# Designing a minibinder for a Micrococcales helix-turn-helix protein

The target is a helix-turn-helix domain-containing protein from Micrococcales.

Target sequence: MSIEAVGIIPTWSIGDRLRKARELAGFDQGQLANALDISRNTVSNYEKGNVEPRKIVLKAWSFTTGVSLTWLETGVAPSPNGEGATNLSPLPGSIRRPYHYE

Starting binder: SEEEEFEIDERMIRKIQRILRAKARRSGEDAREVFYLIRIIIKQFLNAKDPDYRRILIRLLLALVQ

The two are predicted to dock like this:
Amino acid sequence: MSIEAVGIIPTWSIGDRLRKARELAGFDQGQLANALDISRNTVSNYEKGNVEPRKIVLKAWSFTTGVSLTWLETGVAPSPNGEGATNLSPLPGSIRRPYHYE
Amino acid sequence: SEEEEFEIDERMIRKIQRILRAKARRSGEDAREVFYLIRIIIKQFLNAKDPDYRRILIRLLLALVQ
Repeated sequence: MSIEAVGIIPTWSIGDRLRKARELAGFDQGQLANALDISRNTVSNYEKGNVEPRKIVLKAWSFTTGVSLTWLETGVAPSPNGEGATNLSPLPGSIRRPYHYE
Repeated sequence: SEEEEFEIDERMIRKIQRILRAKARRSGEDAREVFYLIRIIIKQFLNAKDPDYRRILIRLLLALVQ
């Protein structure tokens, strides 16, 4: 067995994907919590996997961060060109100007 | 393209809430989840400065009230 064969492949939990979406959108946890009208602790608990998010939470996270709902739910990129672009995710994952308090 | 800004005021919010209550009663949908989405969309719209993001939020809001 080579050294390459003994490595494990880490997987993305739904909490990991939620965190990644937040970071891609440029939010800290407090900013996202404010945008979703929930506490920072609740955001942290979703990202740690301490609380299983319901579909409504995923929808809200998706449109707020601009990241695909399908990807948040499954870890699989949506199909190109429209069929996976059910739009509670209106922005690409690399966005600069989502919701901010100022 | 034209940069049009829609204003959301308290009268519009009350009209949207009235429409959604009637819709939820007729369809049996979980009105609490729809009300939550409407509330955070309006909150984000009132605080957003990016005109493209504001436009997206309006389109989401309109889609939810259809």

All structures and binding effects here are computational predictions, not measurements.

## 1. What does tyrosine do at binder position 44?

Gln44→Tyr is predicted to be strongly deleterious. In the baseline, the best design so far, this helix 2 glutamine rests against the target's Ala35 and hydrogen-bonds to its backbone and to Thr64. The variant has no reliable modelled placement, perhaps because a rigid ring cannot reproduce the amide's bonds.

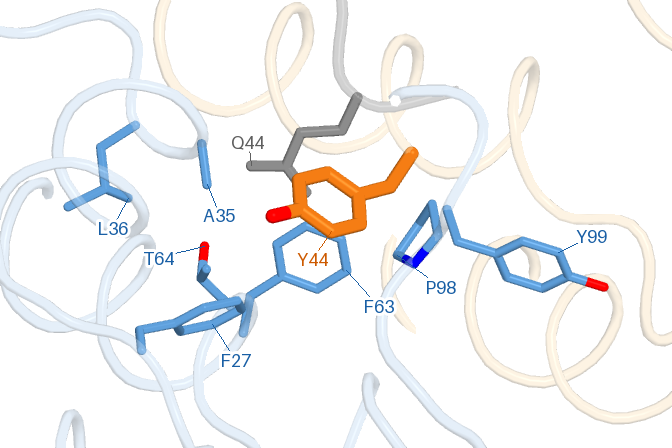
Gln44→Tyr near target Ala35, Phe63 and Thr64, with the old side chain in gray, the new one in orange and target residues in blue. Each close-up shows one of several predicted models, with close polar atoms joined by dashes; some don't hold up in repeat predictions, and the text doesn't count them.

## 2. How does valine fare in the same place?

With Gln44→Val, computed binding goes down sharply, and the model again finds no convincing complex. Valine is short and its side chain cannot hydrogen-bond. Since both a larger and a smaller residue fare badly, glutamine's reach and polar tip probably matter.

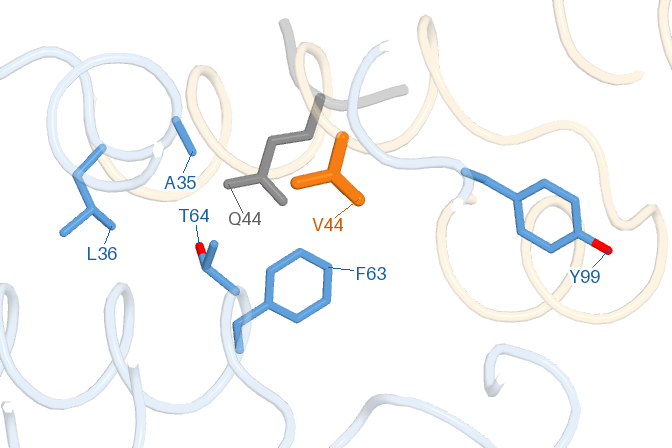
Gln44→Val near target Ala35, Leu36 and Thr64.

## 3. What about tyrosine at position 37?

The Leu37→Tyr variant is predicted to bind far more weakly. The binder's Leu37, on helix 2, lies against Ile56 and Ala60 of a target helix. With tyrosine the docking becomes uncertain, which suggests that this nonpolar patch suits leucine's shape better than a long, flat ring.

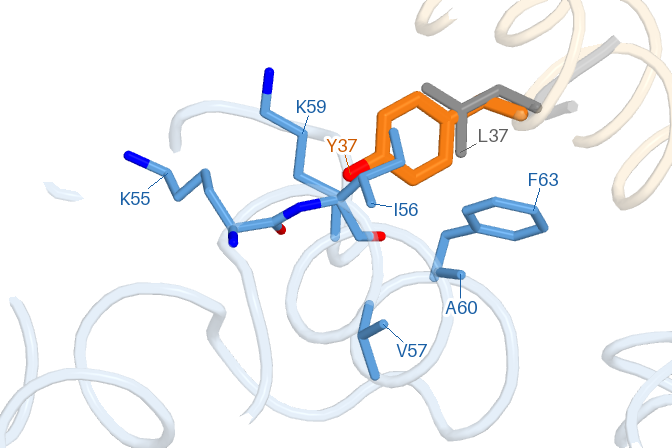
Leu37→Tyr laid onto the earlier design's pose, near target Ile56, Lys59 and Ala60.

## 4. What if positions 36, 53 and 56 change together?

Tyr36→Ser, Tyr53→Trp and Ile56→Val have a large negative predicted effect, leaving no dependable pose. The binder's Tyr36 hydrogen-bonds to the backbone of target Leu36 and touches target Ile56, while the other two residues meet target Leu91 from helix 3. Serine may be too short to replace tyrosine, but the mutations cannot be judged separately.

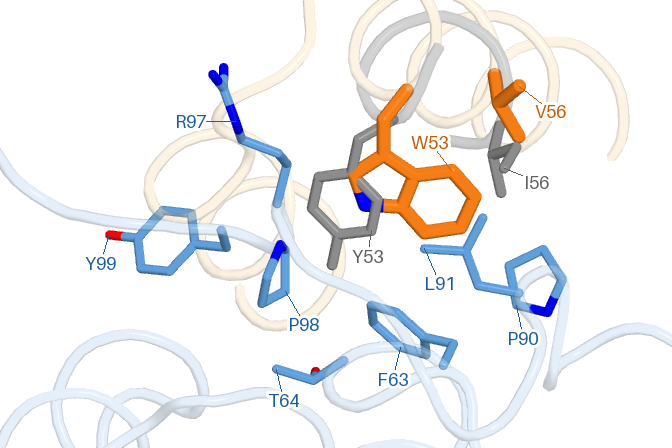
Tyr53→Trp and Ile56→Val laid onto the earlier design's pose, near target Phe63, Thr64 and Leu91.

## 5. How does the middle of helix 2 respond to three mutations?

Together, Leu37→Phe, Arg39→Gln and Ile40→Ala are predicted to diminish binding greatly, and the binder's position becomes unclear. Besides putting a ring at position 37, the variant removes the charge behind Arg39's salt bridge to target Asp37. It also trims Ile40, which covers target Leu36, Ala60 and Phe63. Any of these could be responsible.

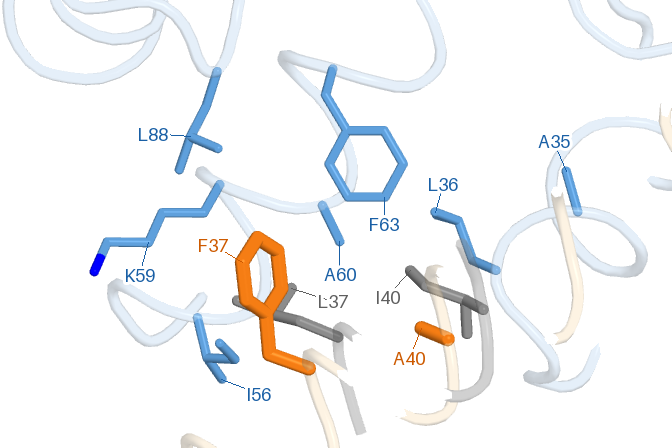
Leu37→Phe and Ile40→Ala laid onto the earlier design's pose, near target Leu36, Ile56, Ala60 and Phe63.

## 6. What does phenylalanine do in the loop at position 50?

Asp50→Phe is predicted to be highly deleterious. The aspartate only grazes target Arg97, and phenylalanine finds no lasting partner. The binder moves, parting its Ile40 from target Phe63, Asn47 from Tyr101 and Tyr53 from Leu91. The ring may disturb the loop, though the local contacts don't explain so large an effect.

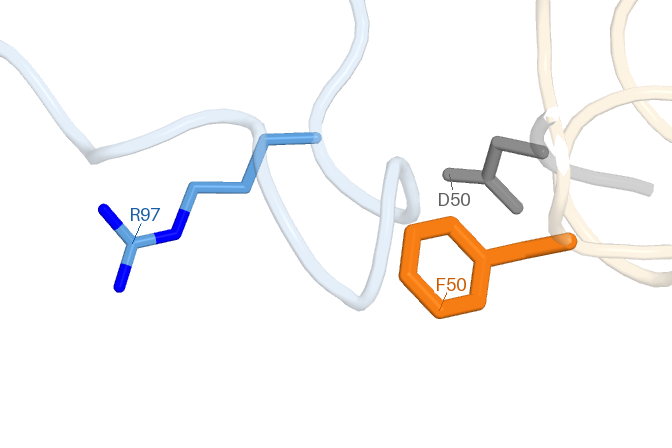
Asp50→Phe near target Arg97.

## 7. What comes of two methionines and a tyrosine?

Computed binding goes down steeply with Leu37→Met, Lys43→Met and Gln44→Tyr, and no trustworthy complex emerges. The binder's Lys43 hydrogen-bonds to target Asn34 and forms a salt bridge with Asp37, roles that uncharged methionine is ill suited to fill. However, Gln44→Tyr is very damaging alone, so this says little about either methionine.

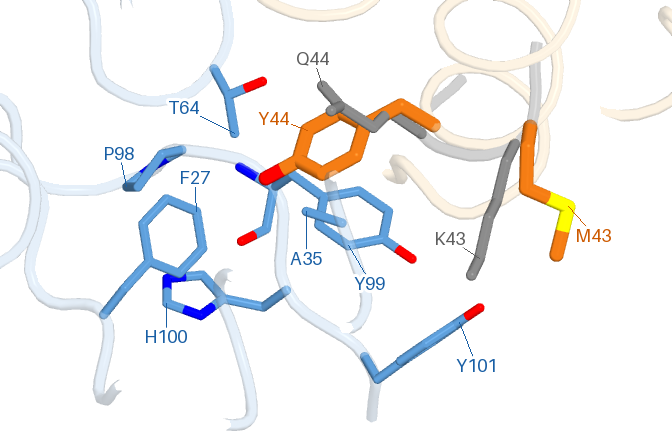
Gln44→Tyr and Lys43→Met laid onto the earlier design's pose, near target Ala35, Thr64 and Tyr99.

## 8. What if positions 36, 44 and 57 change together?

The variant with Tyr36→Lys, Gln44→Asn and Leu57→Tyr is predicted to bind much more weakly, with no clear docking arrangement. Asparagine keeps the amide but may fall short of target Ala35 and Thr64. Position 36 also loses its ring, and a bulkier residue replaces the helix 3 leucine touching target Phe63. No single cause can be picked out.

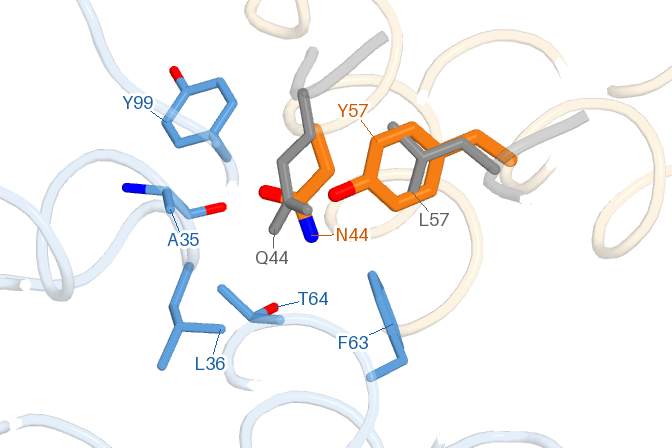
Gln44→Asn and Leu57→Tyr laid onto the earlier design's pose, near target Ala35, Phe63 and Thr64.

## 9. How does isoleucine compare with glutamate at position 33?

The predicted effect of Glu33→Ile is strongly negative. On helix 2, Glu33 forms a salt bridge with target Arg54 and leans on target Ile56. Isoleucine could offer nonpolar contact but no charge, and the variant cannot be placed reliably, so the ion pair probably helps locate the binder.

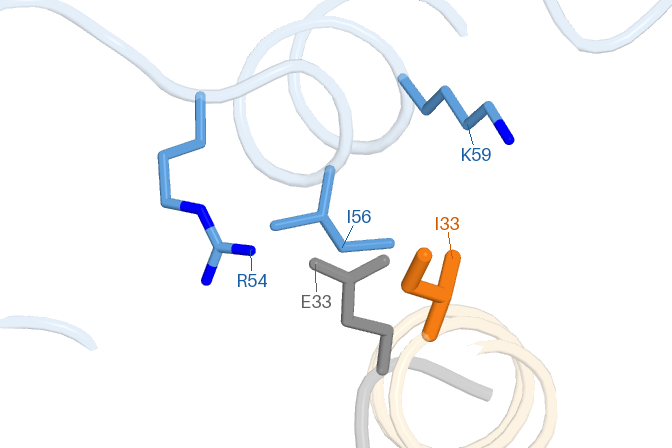
Glu33→Ile laid onto the earlier design's pose, near target Arg54, Ile56 and Lys59.

## 10. What do mutations at positions 5, 40 and 56 bring?

Glu5→Leu, Ile40→Val and Ile56→Met are jointly predicted to boost binding, and this variant becomes the baseline. Position 5 has no regular target contact before or after. The smaller Val40 keeps target Leu36 and Phe63 but loses Ala60. Binder residues 53 and 56 leave target Leu91, while Met56 brushes Phe63 and Leu37 now reaches it. The fit around Phe63 may improve, but no one mutation can be credited.

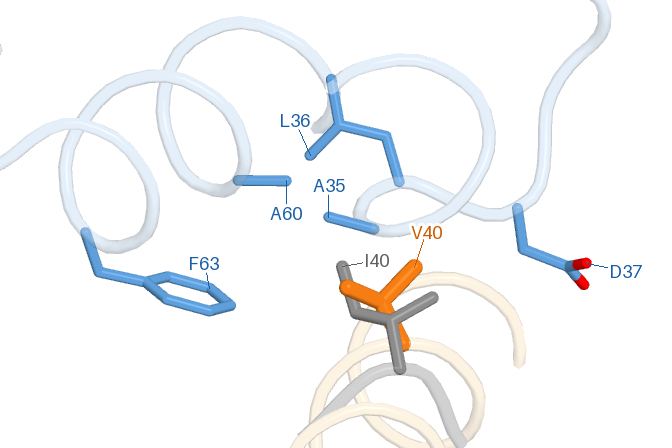
Ile40→Val near target Leu36, Ala60 and Phe63.

## 11. What if positions 37, 39 and 57 change together?

Leu37→Ala, Arg39→Met and Leu57→Arg are predicted to be severely deleterious, and the complex is no longer well defined. Alanine shortens a side chain spanning target Ile56, Ala60 and Phe63. Methionine cannot keep the salt bridge to target Asp37, and arginine replaces a nonpolar neighbor of Phe63 with a charged one. Each is a plausible cost.

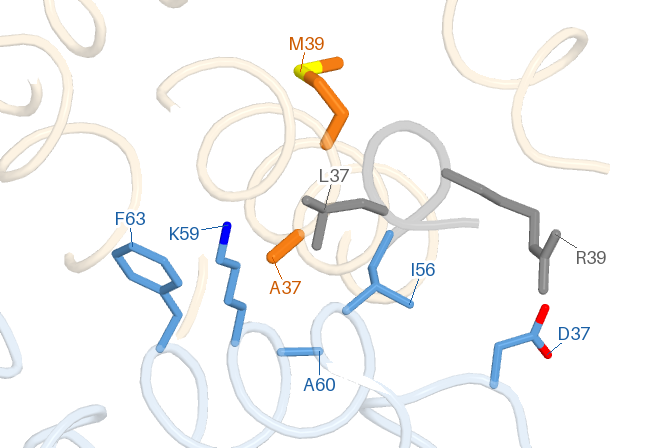
Leu37→Ala and Arg39→Met near target Asp37, Ile56, Ala60 and Phe63.

## 12. What does a negative charge do at position 47?

Asn47→Asp is predicted to be neutral, so the baseline stays. The asparagine, on helix 2, sits against the target's loop tyrosines, Tyr99 and Tyr101. The similarly sized aspartate only skims them, which suggests that these contacts contribute little.

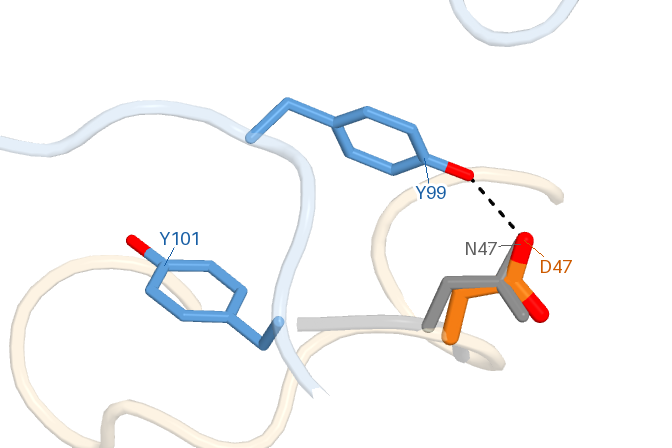
Asn47→Asp near target Tyr99 and Tyr101.

## 13. How do two lysines and a glutamine affect helix 2?

With Glu33→Lys, Ile41→Lys and Leu46→Gln, computed binding goes down dramatically and the model cannot settle on a pose. Lys33 would face target Arg54 with a like charge, and Lys41 replaces a hydrophobic contact with target Phe63. Leu46 has no consistent target partner. The loss fits the earlier result at position 33, without isolating it.

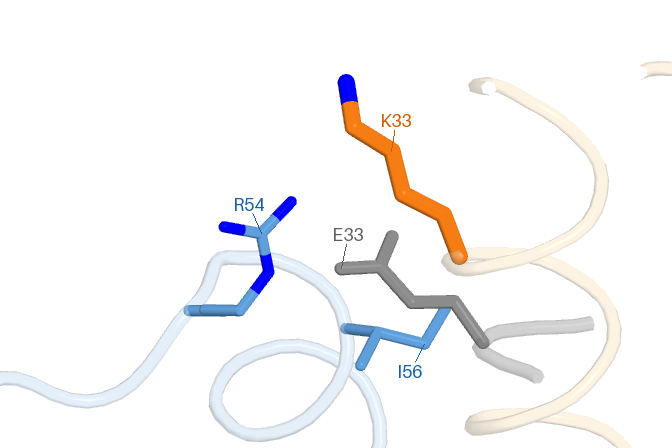
Glu33→Lys laid onto the earlier design's pose, near target Arg54 and Ile56.

## 14. What about glutamine at position 50?

Asp50→Gln leaves predicted binding about the same and is not carried forward. In this baseline the aspartate forms a salt bridge with target Arg96, whereas glutamine makes no persistent contact. The charge therefore seems dispensable. Given the phenylalanine result on the earlier baseline, this loop may simply prefer a polar residue.

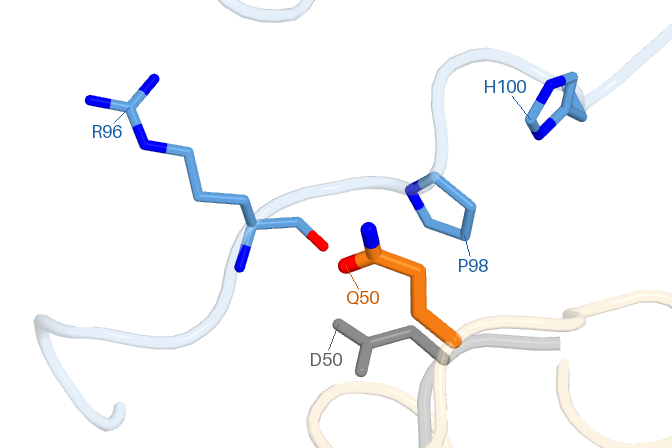
Asp50→Gln near target Arg96, Pro98 and His100.

## 15. What happens with glycine at position 60?

Leu60→Gly is predicted to be beneficial and gives the new baseline. The helix 3 leucine presses on target Phe63, which glycine hardly reaches, and the binder resettles. Its Glu29 gains a salt bridge to target Lys59, Leu37 meets that lysine, and Gln44 meets Phe63. Meanwhile, Leu37 and Val40 leave Phe63, and Lys43 lies less snugly against target Asp37.

Glycine usually destabilizes helices, but here removing bulk may allow a better overall seating.

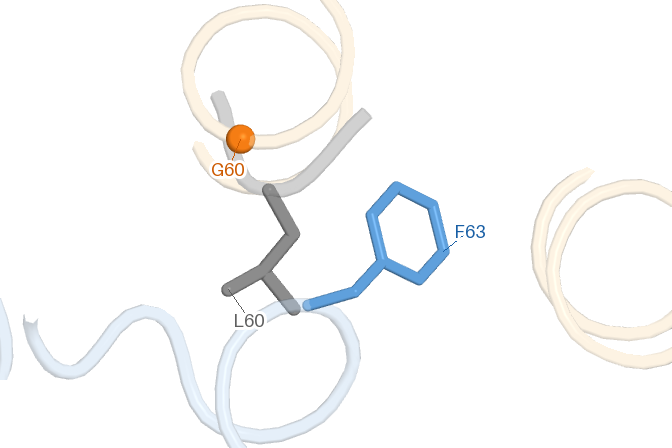
Leu60→Gly near target Phe63, with the old binder laid onto the new pose.

## 16. How does glutamine fare at position 64?

The Leu64→Gln variant is predicted to bind more weakly. The binder's Leu64, late in helix 3, contacts target Phe63, while glutamine only glances off Ser62. A polar amide is probably a poorer partner for the aromatic ring.

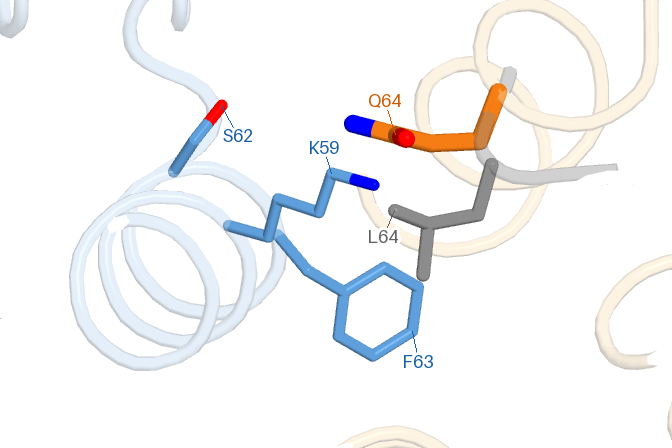
Leu64→Gln near target Lys59, Ser62 and Phe63.

## 17. What does alanine alone do at position 37?

Leu37→Ala is predicted to diminish binding sharply. Leucine spans target Ile56, Lys59 and Ala60, but alanine keeps only Ile56. As the binder slides, the bridge from its Glu29 to Lys59 breaks, and Ile41 and Gln44 leave target Phe63. New contacts from Tyr36, Lys43 and Met56 to target Ile38, Asp37 and Phe63, respectively, evidently don't compensate. With tyrosine also faring badly, this site appears to need leucine's intermediate size.

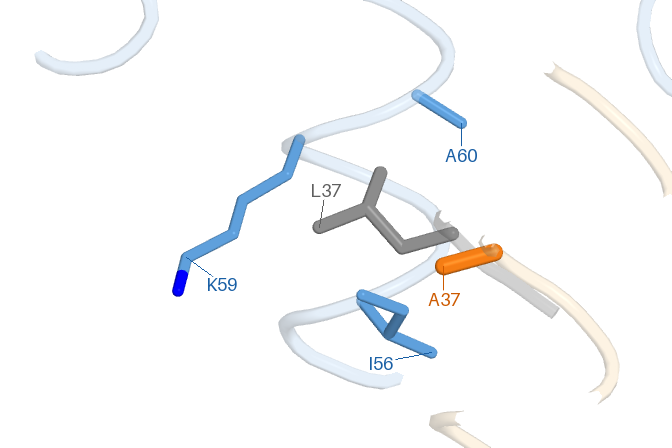
Leu37→Ala near target Ile56, Lys59 and Ala60.

## 18. How does tryptophan compare with leucine at position 57?

Leu57→Trp has a large negative predicted effect. Tryptophan still touches target Phe63, but the binder is displaced. Its Tyr53 loses target Phe27 and a hydrogen bond to the Thr64 backbone, and Met56 loses target Thr65. The larger side chain may lever helix 3 away, consistent with the poor variants carrying tyrosine or arginine here.

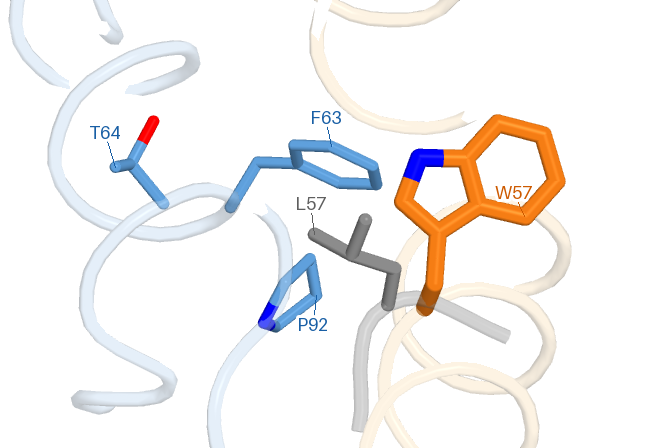
Leu57→Trp near target Phe63, Thr64 and Pro92.

## 19. What does alanine do at position 2?

With Glu2→Ala, computed binding goes up, and the mutation is kept. Neither residue makes a sustained target contact from this spot near the binder's N-terminus, so the contacts don't explain the gain.

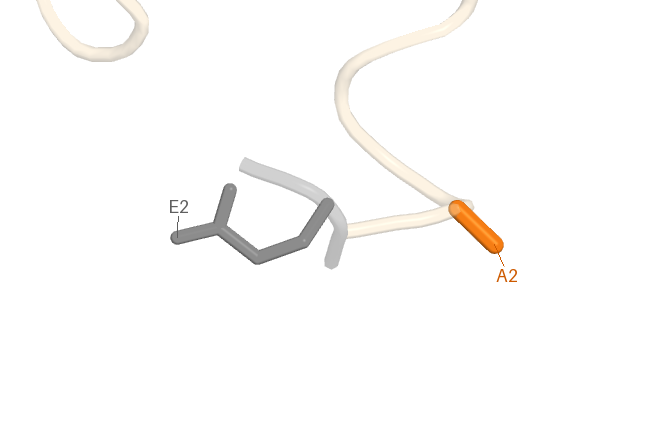
Glu2→Ala with the old binder laid onto the new pose and no target residue close enough to draw.

## What does this target want from a binder?

The best design carries Glu2→Ala, Glu5→Leu, Ile40→Val, Ile56→Met and Leu60→Gly. It is predicted to bind far more tightly than the starting design, with a confidently modelled interface.

Final binder: SAEELFEIDERMIRKIQRILRAKARRSGEDAREVFYLIRVIIKQFLNAKDPDYRRMLIRGLLALVQ

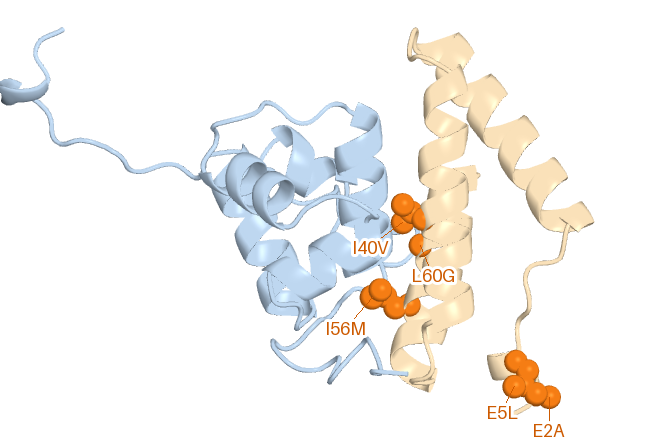
The final complex, with the target in pale blue, the binder in pale orange and side chains that differ from the start as orange spheres.

The predictions favor a hydrophobic core built from modestly sized side chains. The binder's Leu37 covers target Ile56, Lys59 and Ala60, with Val40 nearby on target Leu36 and Ala60. Binder Ile41, Phe45, Leu57 and Leu64 surround target Phe63, while position 60 does better with glycine than leucine.

Around that core, they favor well-matched polar groups. Single mutations support glutamine at position 44, bonding to the backbone of target Ala35, and an acid at position 33, facing target Arg54. The final model also pairs binder Glu29 with target Lys55 and Lys59, and binder Arg39 and Lys43 with target Asp37. Binder Tyr36 and Tyr53 hydrogen-bond to the backbones of target Leu36 and Thr64. None of these last five binder residues is tested alone.

Positions 47 and 50 tolerate the polar swaps tried. The predictions argue against aromatic rings at positions 37, 44, 50 and 57, shrinking Leu37, making Leu64 polar, and giving up Glu33's charge or Gln44's long amide.